The target is a lipid/polyisoprenoid-binding YceI-like domain-containing protein from unclassified Deltaproteobacteria.

Target sequence: MKFNRVFLLSSVALLAFASNAAAGETYYFGTNAARTNISFVGEAELETILGYTNSVSGSIDADGKGELVIAVADLKTGIDMRDEHLRGADWLDASNNPNIVLKLTSLKANGKKYTYKGTLEIKGKSQEISGEAKVKFVDAEKAAKFMIGDGAWVNVKTSFEIKLADYGVNVPDMVASKVSGTWSIDVDLWGTTQAPKS

Starting minibinder sequence: SSDREKAAAFRNPENQRRFYEFFGDGQYQGSDDELFALMRELLTDEQFEMFKREFRENRDAGERRQFLSWLFLFLFLD

Predicted complex (target, then binder):
Amino acid sequence: MKFNRVFLLSSVALLAFASNAAAGETYYFGTNAARTNISFVGEAELETILGYTNSVSGSIDADGKGELVIAVADLKTGIDMRDEHLRGADWLDASNNPNIVLKLTSLKANGKKYTYKGTLEIKGKSQEISGEAKVKFVDAEKAAKFMIGDGAWVNVKTSFEIKLADYGVNVPDMVASKVSGTWSIDVDLWGTTQAPKS
Amino acid sequence: SSDREKAAAFRNPENQRRFYEFFGDGQYQGSDDELFALMRELLTDEQFEMFKREFRENRDAGERRQFLSWLFLFLFLD
């Protein structure tokens, strides 16, 4: 038995999703609202619409595959009537399509950053997405030392754009100066190896 | 009337109620002539021409309701 091979496999499993994940960990997201931040911004000529959620559920496994779910009902803009419209049939149609779903097909180390691929489903329509993410690991010993929770932790940060029309949300021309058809999404999520309580 | 006067009329809650009645029960209802008469009172000439053009692109009651709901939220309730 070669000492170096065993240590290499163990080390890789701690550092990367999917690149060499035979002994890797599953990370569960949304267990702490203070460390769950997704925002979306629509910048139009005459208005900027800003929204967010502190709620997500799901996990990313050792292979860099996973599913993350946002309930449309958890999206907020700070304006009650906009929140109602966002959930309504004209936008995201929460009564028929209650969830936004990211299915992650890969998350791999690429130099000092990670690259990801997956599909994003909004309003029942799926689009492929890909991009770069910053991924940081905090082992269980360090997490316990700083009292951030049980288990090991991972932070995933990324930004991307979506076009509302790709998801069947068509902004009328008469309001396009106030509602952008293209929205910027910012993600800052923490996952833990400690499975959520049921 | 001036654009300022139309903007004030546009934000008047009674005119907002009159407009909402065309779609607020979940479907577009009323006559196109009555809707166009109201919108002519409330919109500038340029806006009214845009409204007519875009309204025509919405061929069924569901599409018309959706279009009017967007206008209500982002033009009337700004």
């Amino acid at each position: 038995m070669k000492f170096n091979r065993v240590f290499l496999l163990s080390s890789v499993a701690l550092l990367a999703f999917a690149s060499n994940a035979a002994a890797g960990e599953t990370y569960y997201f949304g267990t702490n609202a203070a460390r769950t931040n997704i925002s979306f911004v629509g910048e139009a000529e005459l208005e900027t619409i800003l929204g967010y959620t502190n709620s997500v559920s799901g996990s990313i496994d050792a292979d860099g595959k996973g599913e993350l779910v946002i309930a449309v009902a958890d999206l907020k803009t700070g304006i009650d009537m906009r929140d109602e419209h966002l959930r309504g049939a004209d936008w995201l149609d929460a009564s028929n399509n209650p969830n936004i779903v990211l299915k992650l097909t890969s998350l791999k180390a690429n130099g000092k950053k990670y690259t990801y691929k997956g599909t994003l489903e909004i309003k029942g329509k799926s689009q492929e997405i890909s991009g770069e993410a910053k991924v940081k690991f905090v082992d269980a010993e360090k997490a316990a030392k700083f009292m951030i929770g049980d288990g090991a932790w991972v932070n995933v940060k990324t930004s991307f754009e979506i076009k509302l029309a790709d998801y069947g949300v068509n902004v009328p021309d008469m309001v396009a100066s106030k509602v952008s058809g293209t929205w910027s999404i910012d993600v800052d999520l923490w996952g833990t190896t400690q499975a959520p309580k049921s | 009337s001036s654009d300022r006067e139309k903007a004030a009329a546009f934000r008047n809650p009674e005119n907002q109620r009159r407009f909402y009645e065309f779609f607020g029960d979940g479907q577009y209802q009323g006559s196109d002539d009555e809707l166009f008469a109201l919108m002519r009172e409330l919109l500038t000439d340029e806006q009214f021409e845009m409204f007519k053009r875009e309204f025509r692109e919405n061929r069924d009651a569901g599409e018309r309701r959706q279009f009017l709901s967007w206008l209500f939220l982002f033009l009337f309730l700004d």

Every structure and binding outcome described here comes from prediction, and none has been measured.

What happens if the binder takes Q66N, W70K and L71M together? Its W70 lies against target H85, W91, V169, V171, P172 and V179, while Q66 rests on target D90 and L71 on target M174.

Result: The changes are predicted to weaken binding. K70 hydrogen-bonds to the backbone of target D90 and N170 but misses H85 and the valines. N66 only grazes D90, and M71 still meets M174. A thin, charged lysine probably replaces tryptophan's broad ring poorly, although its effect is not isolated.

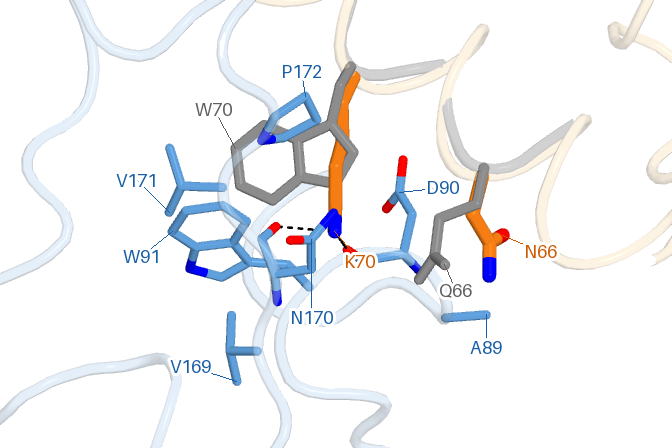
W70K and Q66N near target D90, W91, N170 and P172, with old side chains gray, new ones orange and target residues blue. Dashes in these pictures mark polar contacts in a single prediction; some don't hold up in repeat predictions, and the text doesn't count them.

How does the starting design respond to F51L, E54R and S69E? Binder F51 touches target M174, and S69 hydrogen-bonds to target D90. Binder E54 lies against target P172 and D173 and hydrogen-bonds to the backbone of D173 and M174.

Result: A large predicted loss, with no reliable bound arrangement. Arginine looks attractive beside acidic D173, but it cannot accept backbone hydrogen bonds as glutamate does. E69 may also be repelled by D90.

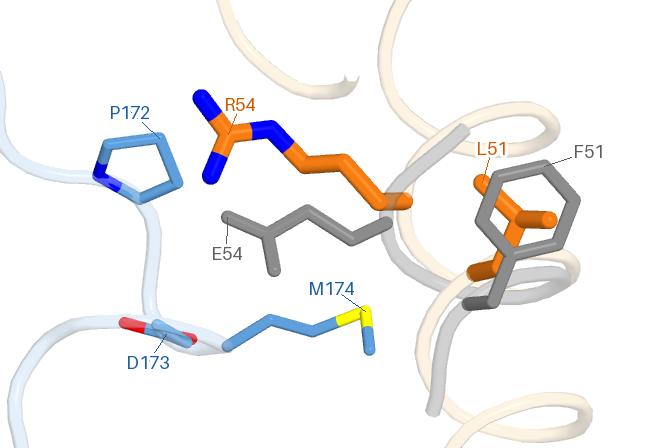
E54R and F51L, laid onto the earlier design's pose, beside target P172, D173 and M174.

What about E54W, L71K and D78Q? Binder E54 holds the target backbone at D173 and M174, L71 leans on that same methionine, and D78 forms a salt bridge with target K178 while sitting near the like charge of E47.

Result: This candidate is predicted to destabilize the complex greatly, and the binder cannot be placed with confidence. Removing both acids probably costs their polar contacts, while lysine brings a charge to a greasy spot.

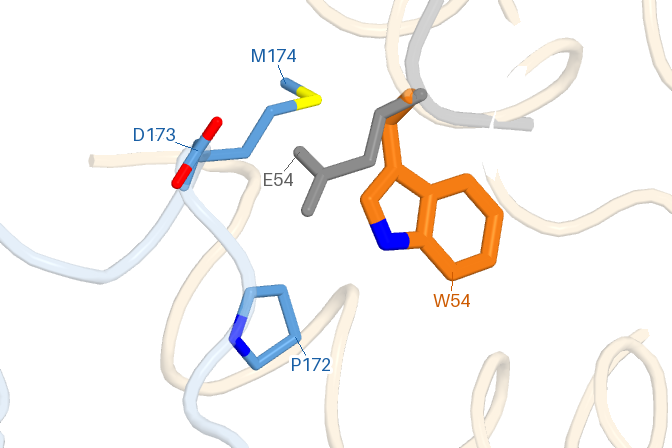
E54W, superimposed on the earlier design's pose, with target P172, D173 and M174.

Suppose one ring is added and another removed, with E54Y and F74A? Binder E54 bonds to the target backbone, and F74 nestles among target I49, W91, V175 and V179, with its own backbone hydrogen-bonded to K178.

Result: Binding is predicted to weaken sharply, and no trustworthy pose emerges. Alanine's methyl group would leave most of the phenylalanine's space empty, but losing the glutamate could matter as much.

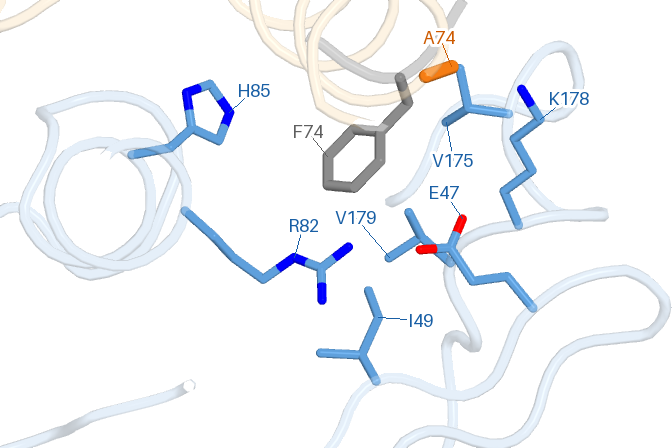
F74A among target I49, H85, V175, K178 and V179.

How do W70Y and L73T fare? Binder W70 spans the target patch around H85, W91 and P172, and L73 sits against target M81 and H85.

Result: A predicted loss, with the binder's placement left uncertain. Both replacements offer less nonpolar surface, and threonine, which branches close to the backbone, suits a helix less well than leucine. Either change could be responsible.

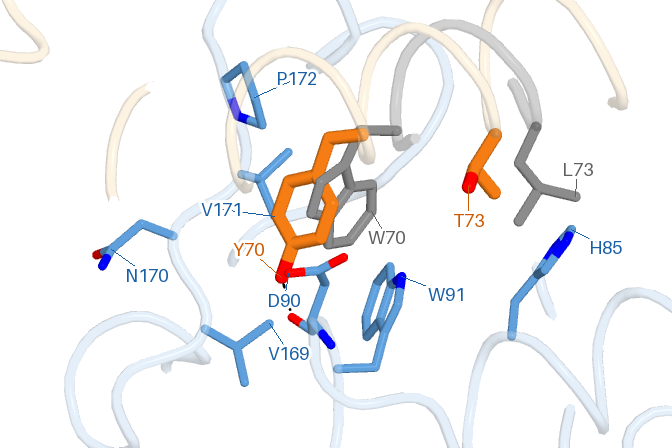
W70Y and L73T with target H85, W91, V169, V171 and P172.

What follows from S69T and F74Y? Binder S69 hydrogen-bonds to target D90, and F74 contacts target I49, W91, V175 and V179.

Result: Predicted binding is essentially unchanged, so the starting design remains the best design so far. T69 touches D90 without the hydrogen bond. Y74 gains a hydrogen bond to target H85 and keeps both valines but leaves I49 and W91, so the new and lost contacts may roughly cancel.

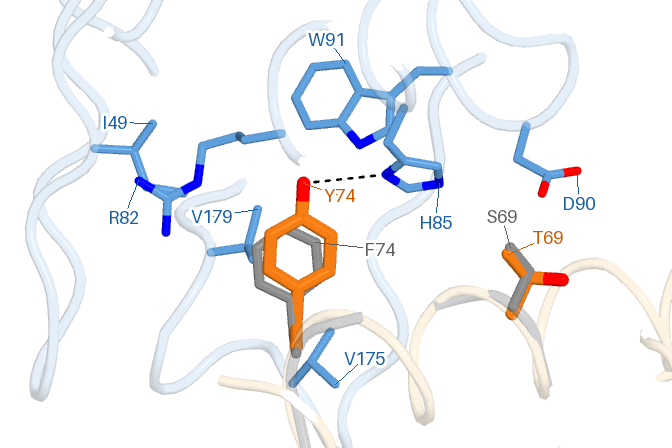
F74Y and S69T near target I49, H85, D90, W91 and V179.

What if two nonpolar residues turn polar, through F51H and L73K? Binder F51 rests on target M174, and L73 on target M81 and H85.

Result: The pair is predicted to destabilize the complex severely, leaving no dependable pose to inspect. A plausible reading is that the target's methionines prefer the original oily partners to a histidine or a charged lysine.

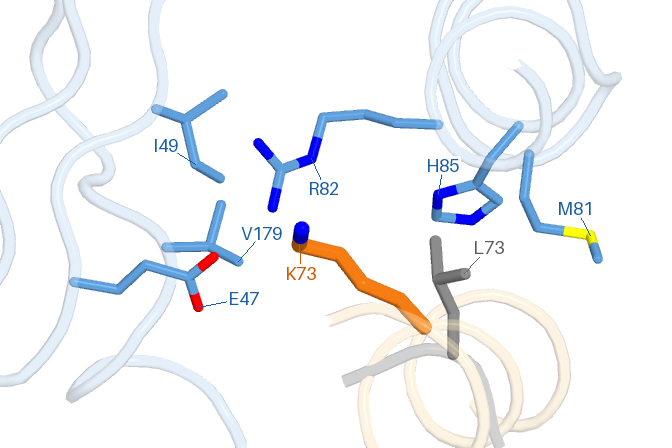
L73K with target M81, R82 and H85.

And how about E21R with L73Y? Binder E21 has no lasting contact with the target, whereas L73 covers target M81 and H85.

Result: These changes are predicted to strengthen binding, and both are carried forward. Y73 keeps the same partners, and binder D78 gains a backbone hydrogen bond to target K178. An aromatic ring may fit methionine and histidine better than leucine does, though an indirect contribution from R21 cannot be excluded.

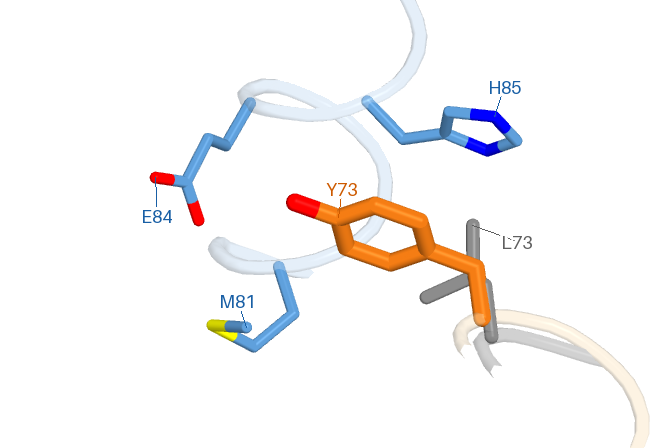
L73Y beside target M81, E84 and H85.

What do L71V and F74N do to the best design so far? Binder L71 touches target M174, and F74 now contacts target I49, H85, W91, V175, K178 and V179.

Result: They are predicted to weaken binding. V71 still reaches M174. N74 keeps the backbone hydrogen bond to K178 but lies against only the two valines, which suggests that a small polar amide cannot fill the ring's place.

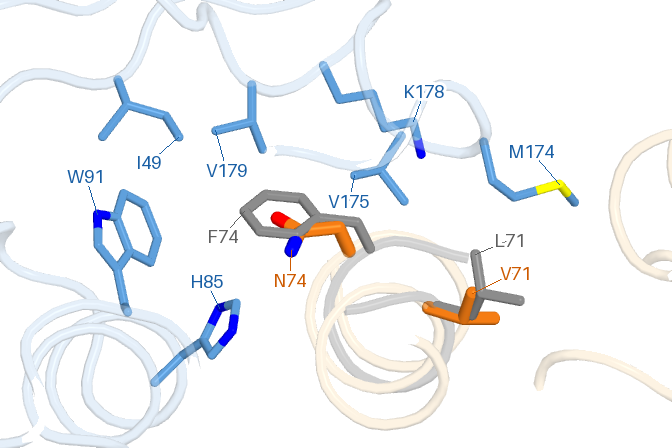
F74N and L71V with target I49, H85, W91, M174, V175 and V179.

Where do D33E, E57A and Q66S lead? Of these binder positions, only Q66 steadily touches the target, at D90.

Result: A predicted gain, and all three changes are kept. S66 only brushes D90, while binder W70 now lies against that aspartate and hydrogen-bonds to its side chain instead of its backbone. The smaller serine may give the tryptophan room to settle, and alanine may steady its own helix, but the credit cannot be divided.

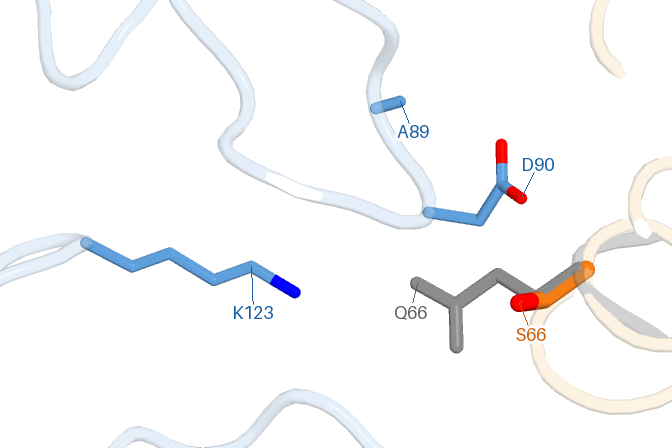
Q66S near target A89, D90 and K123.

What comes of pairing L42R with F74N? Binder L42 makes no regular target contact, and F74 occupies the hollow lined by target I49, H85, W91 and the nearby valines.

Result: The predicted loss is large, and no convincing complex forms in the model. Asparagine again removes the ring. Arginine at position 42 might also disturb the binder's own fold, although there are no contacts to confirm this.

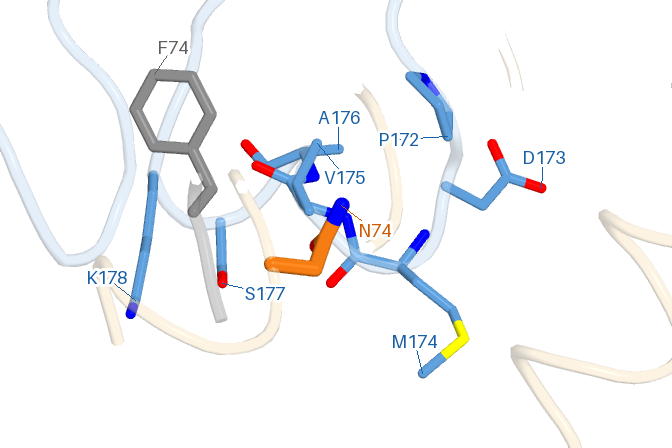
F74N, laid onto the earlier design's pose, alongside the target stretch from P172 to K178.

How does a candidate with E54K, R65Y and L71G compare? Binder E54 bonds to the backbone of target D173 and M174, R65 skims target A89 and D90, and L71 meets M174.

Result: It is predicted to weaken binding greatly, with no settled pose. Lysine, like arginine, cannot accept the glutamate's hydrogen bonds, however well its charge complements D173. Glycine could add to the damage by removing a side chain and loosening the helix.

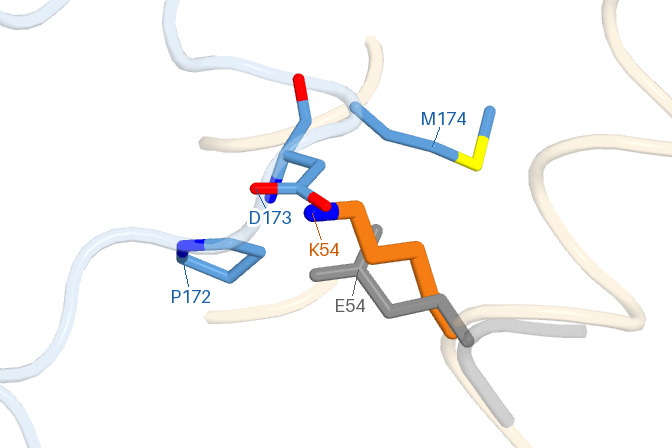
E54K, placed on the earlier design's pose, next to target P172, D173 and M174.

What is the effect of F22E with L71V? Binder F22 has no consistent partner on the target, and L71 lies against target M174.

Result: The changes are predicted to destabilize the complex markedly. Yet V71 retains M174, and binder Y20 even picks up target M81, so the contacts do not explain the outcome. One possibility is that F22 supports the binder's fold in a way that a charged glutamate cannot.

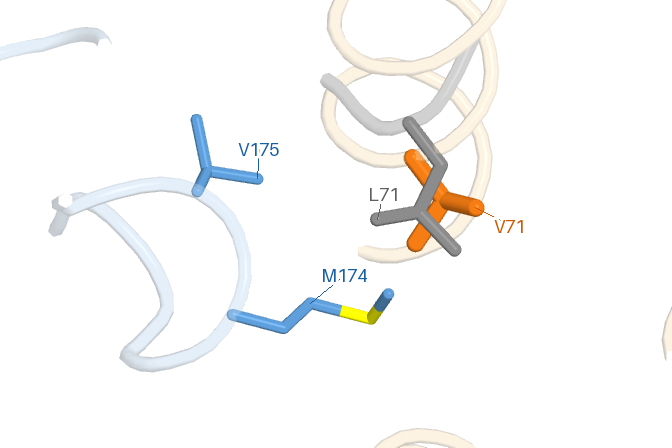
L71V beside target M174 and V175.

What if hydroxyl groups arrive through F67Y and D78S? Binder F67 sits on target P172, and D78, still near target E47, now forms its salt bridge with target R82.

Result: A large predicted loss. Y67 stays on P172, and S78 trades the salt bridge for a hydrogen bond to E47. Elsewhere, binder F51 leaves target M174 and W70 loses its hydrogen bond to target D90. The missing charge pair, or a shift caused by the tyrosine, could be the cause.

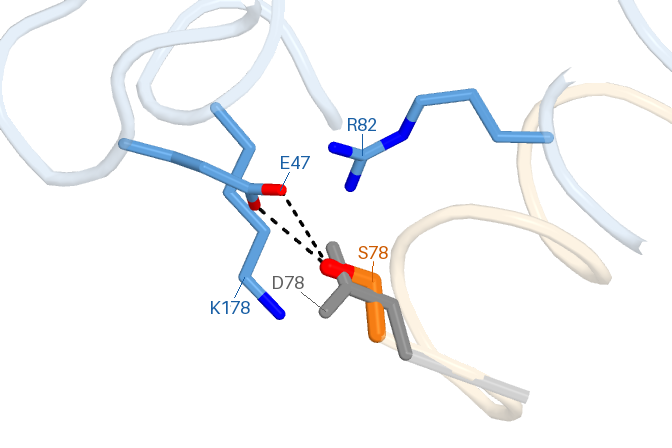
D78S with target E47, R82 and K178.

How does an all-aromatic set, F51W, E54F and F74Y, turn out? Binder F51 touches target M174, E54 bonds to the target backbone there, and F74 lies among target I49, H85, W91 and their neighbors.

Result: The set is predicted to weaken binding sharply, and the binder finds no reliable position. Because F74Y is tolerated alongside S69T, suspicion falls on the bulkier W51 and on F54, whose side chain cannot replace the glutamate's hydrogen bonds.

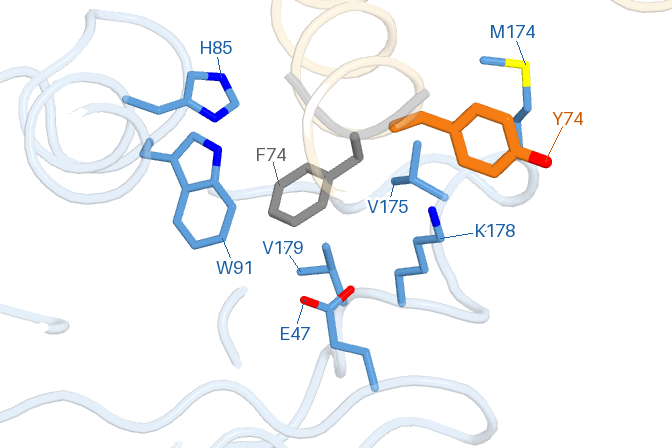
F74Y among target H85, W91, V175, K178 and V179.

What happens when nonpolar shapes are exchanged, with F67I, F74W and L75V? Binder F67 contacts target P172, F74 fills the site by target I49 and W91, and L75 touches target V175.

Result: The exchange is predicted to destabilize the complex greatly. I67 loses steady contact, and V75 only skims target V175 and K178. W74 reaches target R82 and hydrogen-bonds to H85 but gives up V175. New hydrogen bonds from binder S66, S69 and Y73 apparently fail to compensate for looser packing around P172 and V175.

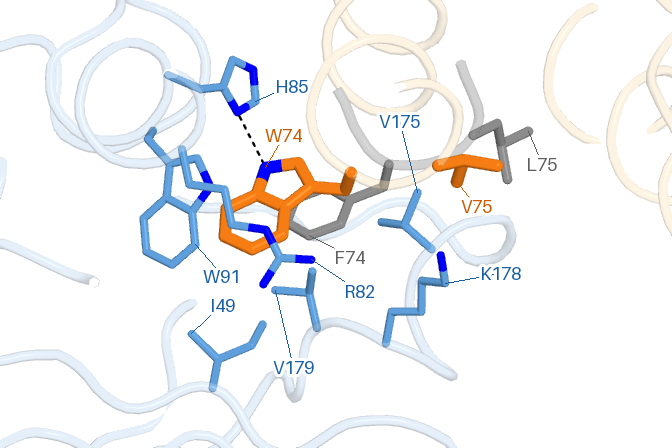
F74W and L75V near target I49, R82, H85, W91 and V175.

What do F10I, M50Q and L71V bring? Binder F10 has no stable target contact, M50 now only grazes target M174, and L71 rests against it.

Result: This candidate is predicted to stabilize the complex and becomes the best design so far. Binder Q50, E54 and F67 all settle against M174, while V71 touches it and target V175 only lightly. Closer enclosure of the methionine may explain the gain. L71V also appears in losing candidates, so its effect seems to depend on the accompanying changes or to be outweighed by them.

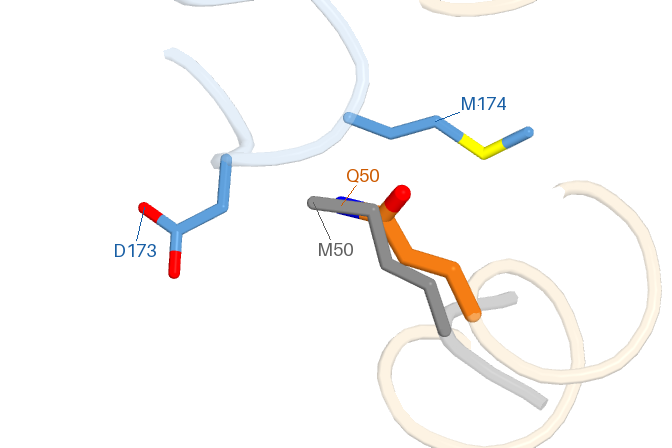
M50Q beside target D173 and M174.

How does this design take F67Y and Y73R? Binder F67 lies across target P172 and M174, and Y73 across target M81 and H85.

Result: A large predicted loss. Y67 keeps P172 but loses M174, and R73 keeps H85 but loses M81. Each position thus lets go of a methionine, probably because the more polar replacements suit those surfaces less well.

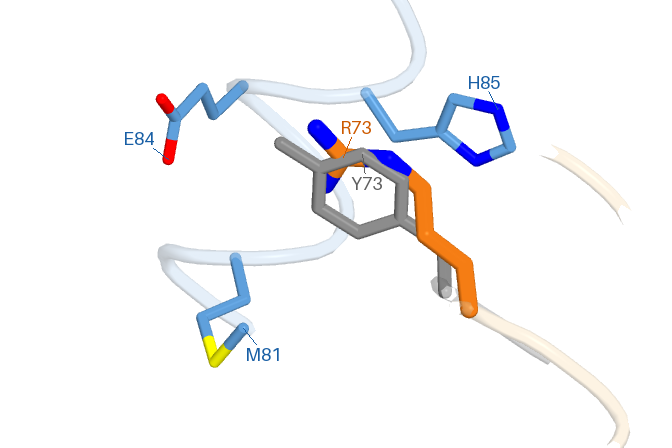
Y73R with target M81, E84 and H85.

The best design overall carries F10I, E21R, D33E, M50Q, E57A, Q66S, L71V and L73Y. It shows a large predicted gain over the start, and its interface is modelled with confidence.

Final sequence: SSDREKAAAIRNPENQRRFYRFFGDGQYQGSDEELFALMRELLTDEQFEQFKREFRANRDAGERRSFLSWVFYFLFLD

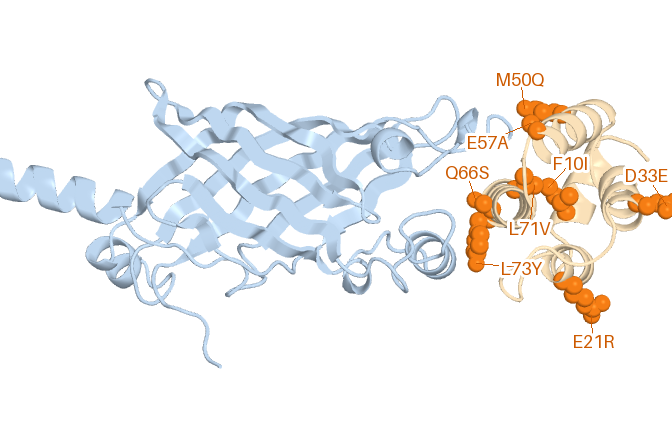
The whole final complex, with the target pale blue, the binder pale orange and side chains that differ from the start as orange spheres.

So what does this target want from a binder? The predictions favor a helix bearing large rings. Binder W70 spreads over target H85, W91, P172 and the surrounding valines and hydrogen-bonds to D90. Binder F74 fills the neighboring site by target I49 and V179, where tyrosine is tolerated in one pairing. Both target methionines are covered: M81 by binder Y73 and L77, and M174 by binder Q50, F51 and F67, the last of which also rests on P172.

Around this core, the predictions favor glutamate at binder position 54, bonding to the backbone of target D173 and M174 despite the nearby negative charge. Binder R65 and S69 engage target D90, and binder D78 pairs with target R82.

Since the changes come in groups, what to avoid is an inference. Predicted losses accompany every replacement of binder F51, E54, F67, W70 or D78, as well as alanine, asparagine or tryptophan at 74 and threonine or a positive charge at 73. They also accompany charges in place of binder F22 or L42, which suggests that nonpolar residues can matter even without steadily touching the target.